Target, a tRNA-specific adenosine deaminase from Hyphomicrobiales: MELAMEEAIKAQGAGEVPIGALVVHKDGEVISRAYNLTKTTYDPSAHAEINALRIATSKIENNILKDYDLYVTLEPCLMCTVAITNARIRRLYFGAYANQQNEFTSSESARYLSSQECNHRPDIYGGILEIQNRELIKSFFQSKREG

Starting design, an antibody Fv: VH: EVQLVQSGPELKKPGASVKVSCKASGYTFTLFPINWVRQAPGQGLEWMGWIIIILDKPTYADDFKGRFVFSLDTSVSTAYLQISSLKAEDTAVYYCERRNWDSNWGQGTLVTVSS VL: DIQVTQSPSSLSASVGDRVTITCITSTDTLGVLNWYQQKPGKVPKLLISGARNLQPGVPSRFSGSGSGTDFTLTISSLQPEDVATYYCLQFFELPFTFGQGTKVEIK

Here is the predicted structure of the unmutated complex.
């Protein structure tokens, strides 16, 4: 998780929502590192998770990441959750929860993962360095206007 | 308002050490890294590295690995740059910087190393 | 490491001239590049973030453009107060790197 936070801080420096992600082989090798670039690239899908998945699949020349875990500093949105399942990610680790209730089970992502549309479900672990990750996200919204 | 206030100018002999301070105010110190930037007289800006305060983790550019050490005292919202075994080539203005959607610079600290 | 090559190293222009400064990076930086102004005897000041976003309070005669590896800072009508050294910084990947700087003078 600390390496994902380093990526989030790169996003912060770029004026992006400070979200970072890693794809890590089950043996511990970090295959990709990425951060949020939606404003910088004019691409609303350029989330940290999506960027990390793209780099990882390109490196191994395979669209399937079944032996890989994804770390992300913020609970993934529905778009990223679907992408994570499409890539067959083994385990999802996330930092801050998307809501103040700190519960993943009531999210749109959780509903998708329980649905018949979902054909792959990673093991999911949330709340890792949650306070630090949440404070980093809040710092972005406390920053004044982007120019 | 965000402010970075650096310690005053230093005059040192070769072989000595110096410790430059950068005191931050007007924001939550732990949430933003501090960058260190060097500018030798008449020369351009050089990124020396940064310290991620939340992780207490410095990263140095290659030319600054060794004699240059970044450190923190979070109780007083202060970052430090220590330079050991000073050389004449270390004569420069040293800046601290906090970067976000904006960029806040300290006023700079002139370190002069003369034999 | 990402190399950043800035050109020209210096230029001299008349008041009202269009001035163009270029940064070329060795690798695609996805637009994660800033432009700074440093007036003589002053601390650096951020002018343009993310290649093209003009900072509050910066005159509209300044603009940034470019993508991939080629980035341009333009001053549409040079003014006497624009005498400074201009730097680009890539901060897409560590270590971050400044361009060498471009000194702008009035003649």
């Amino acid at each position: 998780m600390e390496l994902a936070m380093e990526e989030a801080i790169k996003a912060q420096g770029a004026g992006e929502v400070p979200i970072g992600a890693l794809v890590v082989h089950k043996d511990g090798e970090v295959i990709s590192r990425a951060y949020n670039l939606t404003k910088t690239t004019y691409d609303p899908s350029a989330h940290a998770e999506i960027n990390a998945l793209r780099i990882a699949t390109s490196k191994i020349e395979n669209n399937i990441l079944k032996d890989y875990d994804l770390y992300v500093t913020l609970e993934p949105c529905l778009m990223c959750t679907v992408a994570i399942t499409n890539a067959r990610i083994r385990r999802l680790y996330f930092g801050a929860y998307a809501n103040q209730q700190n519960e993943f089970t009531s999210s749109e992502s959780a509903r998708y993962l329980s649905s018949q549309e979902c054909n792959h479900r990673p093991d999911i672990y949330g709340g890792i360095l949650e306070i630090q990750n949440r404070e980093l996200i809040k710092s972005f919204f406390q920053s004044k206007r982007e120019g | 308002e965000v402010q970075l206030v650096q310690s005053g100018p230093e005059l040192k002999k070769p072989g000595a050490s110096v410790k430059v301070s950068c005191k931050a105010s007007g924001y939550t110190f732990t949430l933003f890294p501090i960058n260190w930037v060097r500018q030798a007289p008449g020369q351009g800006l050089e990124w020396m590295g940064w310290i991620i305060i939340i992780l207490d983790k410095p990263t140095y550019a290659d030319d600054f690995k060794g004699r240059f050490v970044f450190s923190l005292d979070t109780s007083v919202s202060t970052a430090y740059l220590q330079i050991s075994s000073l050389k004449a080539e270390d004569t420069a203005v040293y800046y601290c910087e906090r970067r976000n959607w904006d960029s806040n610079w300290g006023q700079g600290t002139l370190v002069t190393v003369s034999s | 490491d990402i190399q950043v090559t800035q050109s020209p190293s210096s230029l001299s222009a008349s008041v009202g001239d269009r001035v163009t400064i270029t940064c070329i990076t060795s690798t695609d930086t996805l637009g994660v590049l800033n432009w700074y102004q440093q007036k003589p005897g002053k601390v650096p000041k951020l002018l343009i973030s993310g290649a093209r976003n003009l900072q509050p309070g910066v005159p509209s005669r300044f603009s940034g453009s470019g993508s991939g590896t080629d980035f341009t800072l333009t001053i549409s009508s040079l003014q006497p107060e624009d005498v400074a050294t201009y730097y680009c910084l890539q901060f897409f990947e560590l270590p971050f790197t400044f361009g060498q700087g471009t000194k702008v003078e009035i003649k």

The site spans two helical stretches of the target, Glu2 to Ala14 and Gln132 to Lys144, with a further patch formed by Tyr35, Thr40 and Tyr42. The heavy chain touches both helices, while the light chain meets the first helix and the tyrosine patch. Binder residues carry the prefix H: or L:, target residues carry none, and numbering runs sequentially along each chain. All structures and outcomes here are computed, and none has been measured. Each variant is made from the parent, the best design so far, and compared with it.

Variant 1 is H:P33D + L:L94P. In the starting design, H:Pro33 rests on Ile9 and L:Leu94 lies against Lys10. Predicted binding is far weaker, and the parent stays. The model finds no reliable placement for the antibody, so there are no new contacts to read. A carboxylate beside hydrophobic Ile9 could be costly, as could a proline constraining CDR-L3, but the two effects cannot be separated.

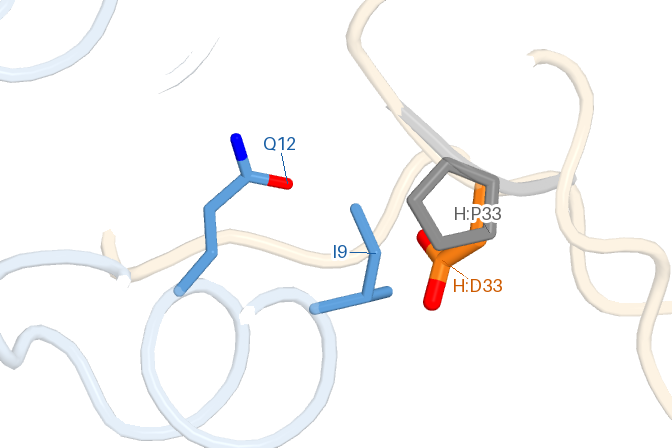
H:P33D beside Ile9 and Gln12, with the old side chain in gray, the new one in orange and target residues in blue. Each close-up shows one of several predicted models, with close polar atoms joined by dashes; the text goes by what most predictions agree on, which may be fewer bonds.

Variant 2 is H:D102K + L:F91N + L:E93D. L:Phe91 sits against Gly13 and Ala14, while H:Asp102 and L:Glu93 have no lasting contact with the target. The combination is predicted to bind better and becomes the parent. L:Asn91 hydrogen-bonds to the Gly13 backbone, L:Asp93 forms a salt bridge with Lys10, and H:Lys102 grazes Glu146 and Gly147. Elsewhere, H:Ile54 gains contact with Met5, H:Asn100 with Gln12, and L:Val32 with Ala14. The new polar pairings plausibly contribute, although no single change can take the credit.

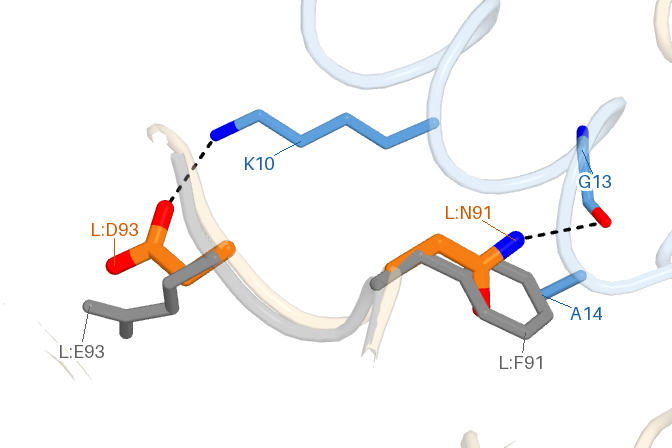
L:F91N + L:E93D with Lys10, Gly13 and Ala14.

Variant 3 is H:P33A + H:N100D + L:D93E. The old residues touch Ile9, Gln12 and Lys10 respectively, the last through the salt bridge. Together the changes are expected to hurt, and they are dropped. H:Ala33 only brushes Ile9, H:Asp100 makes faint contact with Gln12 and Gly13, and L:Glu93 has no steady partner. H:Trp50 picks up Lys10, while H:Leu55 loses Met5. Glutamate at L:93 again fails to pair with Lys10, which suggests that length matters there as well as charge, though the other changes may share the blame.

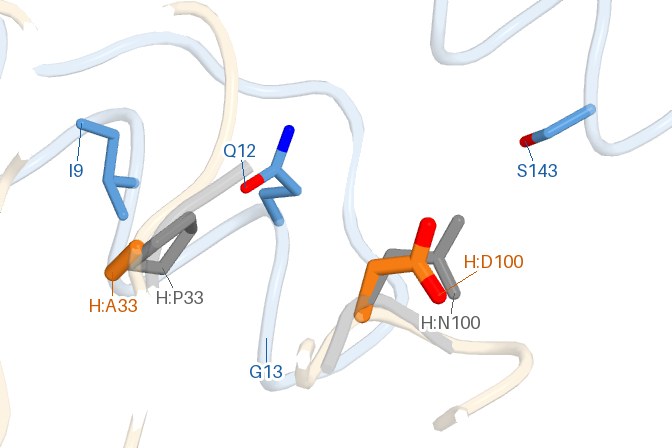
H:N100D + H:P33A among Ile9, Gln12, Gly13 and Ser143.

Variant 4 is H:W101E, replacing a CDR-H3 tryptophan that leans on Ser143 and Lys144. Predicted binding is stronger, and the change is carried forward. H:Glu101 makes a salt bridge with Lys144, H:Arg98 gains another with Glu146, and H:Phe32 settles against Ser139. This end of the target is polar and charged, so a complementary charge probably suits it better than a large aromatic ring.

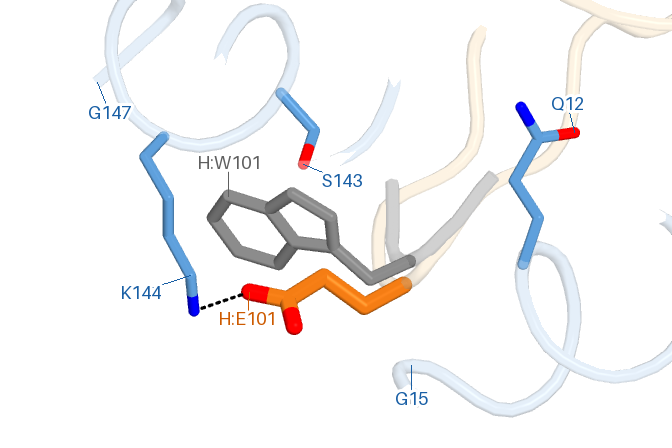
H:W101E with Gln12, Gly15, Ser143, Lys144 and Gly147.

Variant 5 is H:L31K. This CDR-H1 leucine lies across Glu135 and Ser139, and its backbone hydrogen-bonds to Gln12. The variant is predicted to bind much worse and is set aside. H:Lys31 keeps the backbone bond and the Ser139 contact, and forms a salt bridge with Glu135. H:Lys102 gains packing against Gly147, but the bridge from H:Arg98 to Glu146 disappears. The new pair may not repay that loss and the cost of stripping water from lysine, though the contacts do not fully explain so large a drop.

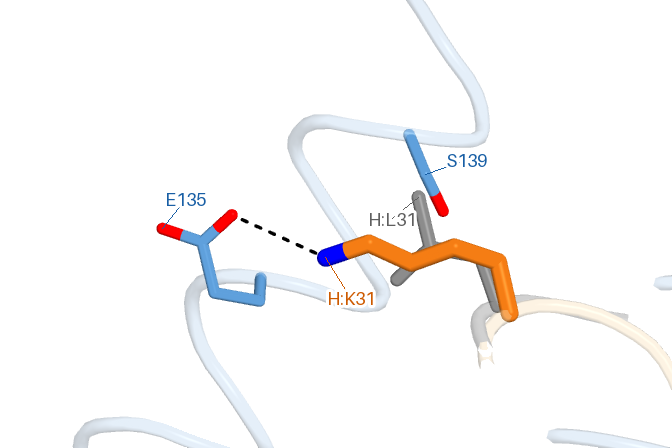
H:L31K next to Glu135 and Ser139.

Variant 6 is H:E101S + L:R52I + L:F92M. In the parent, H:Glu101 pairs with Lys144, and L:Arg52 lies against Tyr42 while hydrogen-bonding to it and to the Thr40 backbone. L:Phe92 meets Tyr35 through both packing and a backbone hydrogen bond. Predicted binding is weaker, so the parent stands. H:Ser101 only skims Gln12, Gly15 and Ser143, L:Ile52 retains just the Tyr42 packing, and L:Met92 retains just the backbone bond. Each position gives something up, which likely outweighs a new contact between H:Lys102 and Gly147.

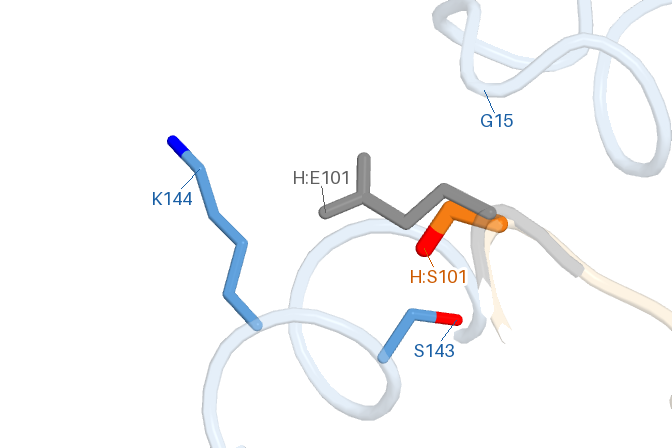
H:E101S near Gly15, Ser143 and Lys144.

Variant 7 is L:L94W, at the CDR-L3 leucine resting on Lys10. The change is expected to hurt and is not kept. L:Trp94 still touches Lys10 and also reaches Glu6, so lost contact is not the explanation. The bulky ring may fit awkwardly beside two target residues that both take part in salt bridges to the binder.

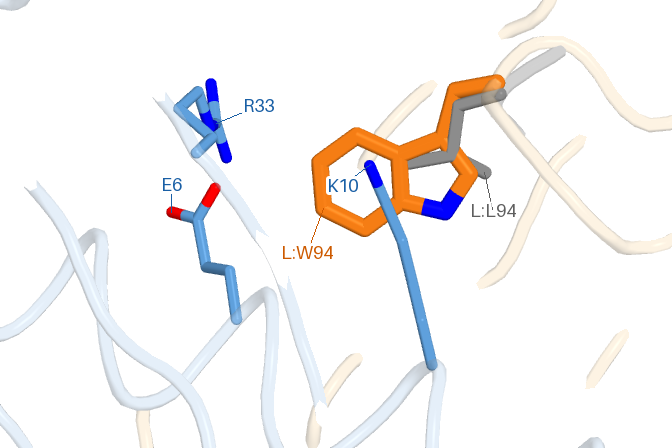
L:L94W with Glu6, Lys10 and Arg33.

Variant 8 is L:D93Y, at the aspartate paired with Lys10. It is predicted to bind far worse, leaving the parent in place. No dependable bound arrangement emerges. Tyrosine removes the negative charge and adds bulk, and because this change comes alone, it supports the inference that a short acidic side chain is important here.

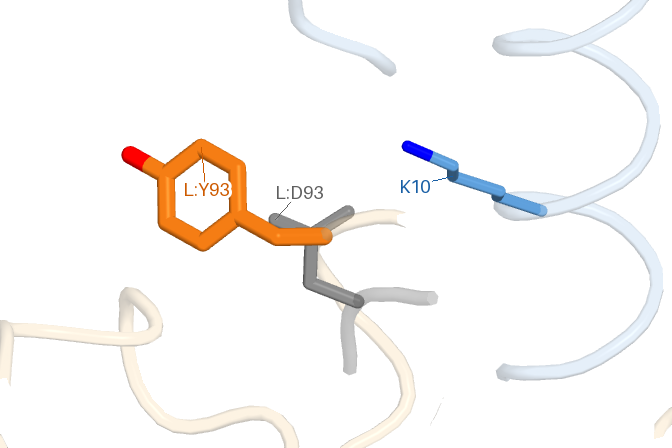
L:D93Y beside Lys10.

Variant 9 is H:P33L + L:V32L. H:Pro33 contacts Ile9, and L:Val32 contacts Ala14. The pair is expected to hurt badly and is discarded. The model cannot settle on how the complex fits together. Both replacements are hydrophobic but larger, so crowding against the first helix at either position is a reasonable guess.

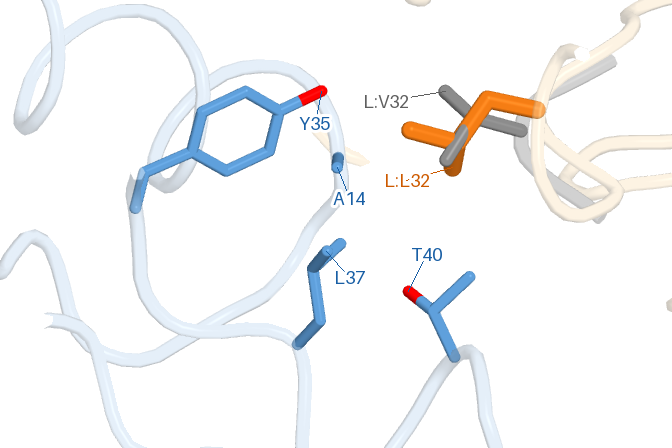
L:V32L among Ala14, Tyr35, Leu37 and Thr40.

Variant 10 is H:P33A + L:F96Y. The proline sits on Ile9, and L:Phe96 has no consistent target contact. Predicted binding is stronger, making this the new parent. H:Ala33 lightly touches Ile9 and Gln12, and L:Tyr96 just reaches Lys10. Around them, H:Trp50 gains packing against Lys10 and H:Arg99 against Gly13, while L:Arg52 loses its hydrogen bonds to Thr40 and Tyr42. The benefit may be indirect, with neighboring residues seating better on the first helix. H:P33A also appears in variant 3, with the opposite outcome, so alanine alone cannot be credited.

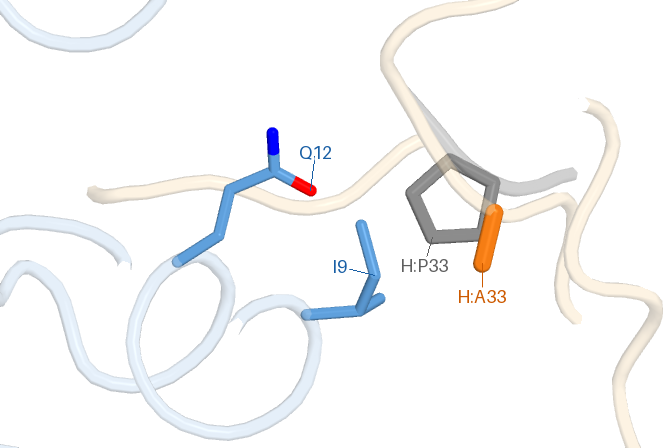
H:P33A next to Ile9 and Gln12.

Variant 11 is H:I52K, at a CDR-H2 isoleucine nestled against Glu6 and Ile9. The result is much weaker predicted binding, and the parent is retained. H:Lys52 keeps both contacts and forms a salt bridge with Glu6, but H:Lys57 loses its own bridge to that residue. L:Val32 also leaves Ala14, while H:Ile54 gains Leu136 and H:Asn100 hydrogen-bonds to Ser143. The lysine seems merely to take over an existing partner, at the price of placing a charge beside Ile9.

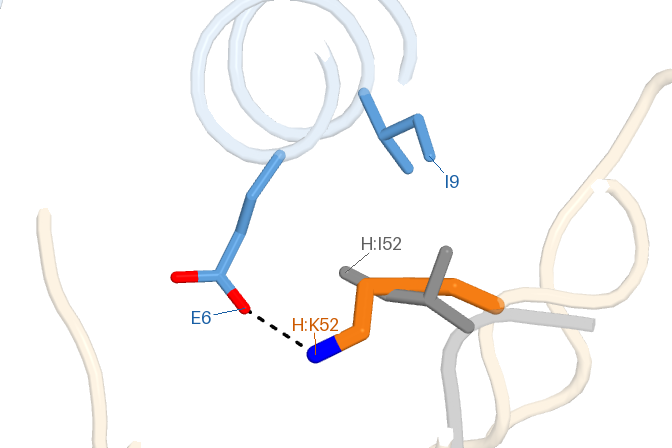
H:I52K with Glu6 and Ile9.

Variant 12 is H:L31H + H:I52L + L:D93Y. H:Leu31 touches Gln12, Glu135 and Ser139, H:Ile52 covers Glu6 and Ile9, and L:Asp93 pairs with Lys10. This set is predicted to bind far worse and is not carried forward. The antibody's placement is too uncertain to assign contacts. L:D93Y has a similar effect alone in variant 8 and could account for this one, so little can be concluded about the heavy-chain changes.

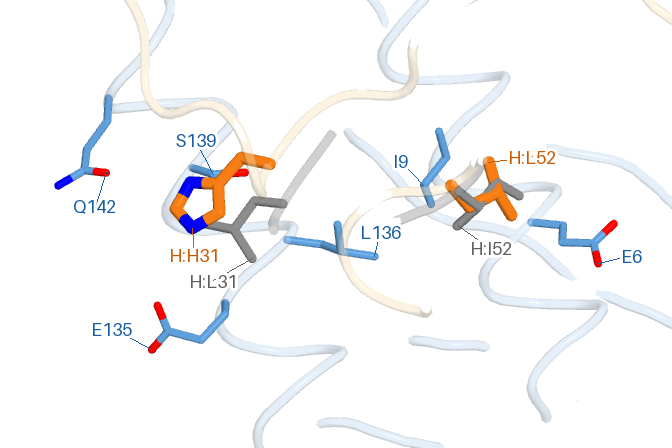
H:L31H + H:I52L with Glu6, Ile9, Glu135, Leu136, Ser139 and Gln142.

Variant 13 is H:I54M, where isoleucine spans Met5 and Gln132. Predicted binding is essentially unchanged, and the parent stays. H:Met54 touches the same residues more lightly, suggesting that this position tolerates some variation in hydrophobic shape.

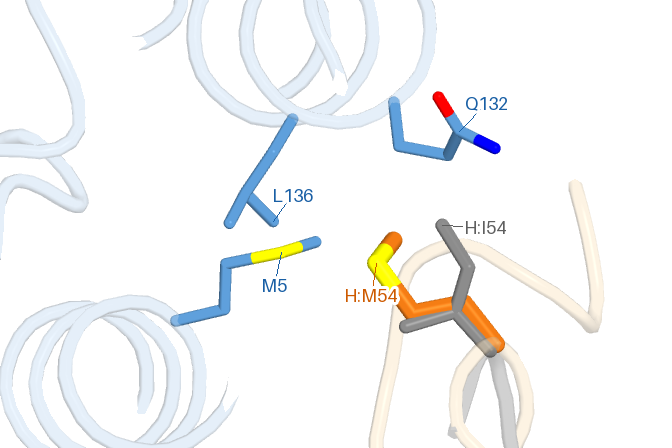
H:I54M near Met5, Gln132 and Leu136.

Variant 14 is L:R52W. In the current parent, this arginine lies against Tyr42 without its earlier hydrogen bonds. The change is expected to hurt, so arginine remains. L:Trp52 makes only glancing contact with Tyr42. A flexible arginine can probably follow the tyrosine ring where a rigid indole cannot.

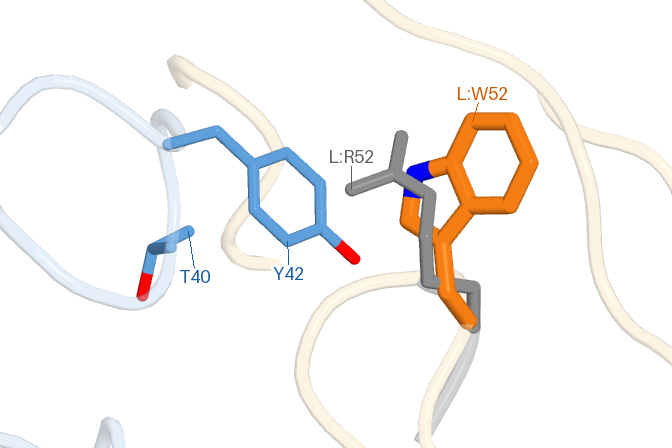
L:R52W beside Thr40 and Tyr42.

The best design overall is variant 10, which carries H:P33A + H:W101E + H:D102K + L:F91N + L:E93D + L:F96Y. It is predicted to bind far better than the starting design, and its interface is modelled with confidence.

Final sequence: VH: EVQLVQSGPELKKPGASVKVSCKASGYTFTLFAINWVRQAPGQGLEWMGWIIIILDKPTYADDFKGRFVFSLDTSVSTAYLQISSLKAEDTAVYYCERRNEKSNWGQGTLVTVSS VL: DIQVTQSPSSLSASVGDRVTITCITSTDTLGVLNWYQQKPGKVPKLLISGARNLQPGVPSRFSGSGSGTDFTLTISSLQPEDVATYYCLQNFDLPYTFGQGTKVEIK

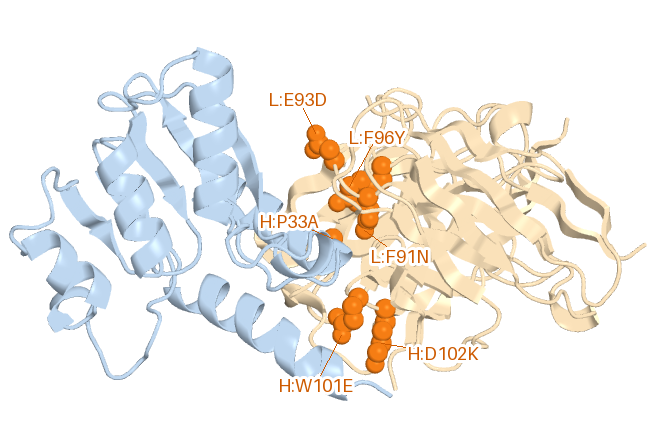
The whole final complex, with the target in pale blue, the binder in pale orange and side chains that differ from the start as orange spheres.

The predictions favor a binder that covers the target's first helix with hydrophobic side chains and surrounds them with well-matched polar ones. H:Trp50 and H:Ile52 cover Ile9, H:Ile54 and H:Leu55 meet Met5, L:Leu94 rests on Lys10, and L:Val32 on Ala14. The best-supported polar preference is a short acid at L:93 for Lys10. H:Lys57 pairs with Glu6, and L:Asn91 and H:Arg99 hydrogen-bond to the Gly13 backbone.

Toward the target's C-terminus, the predictions favor leucine over lysine at H:31 and glutamate over tryptophan at H:101. That glutamate pairs with Lys144 when introduced and hydrogen-bonds to Ser143 in the final model, where H:Arg98 and H:Lys102 engage Glu146. On the tyrosine patch, the favored design keeps flexible L:Arg52 against Tyr42 and aromatic L:Phe92 against Tyr35.

The changes to avoid, by these predictions, are lysine at H:31 or H:52 even when it offers a salt bridge, tyrosine at L:93, and tryptophan at L:52 or L:94. Small, uncharged side chains also look safest at H:33 and L:32, although that evidence comes only from combined changes.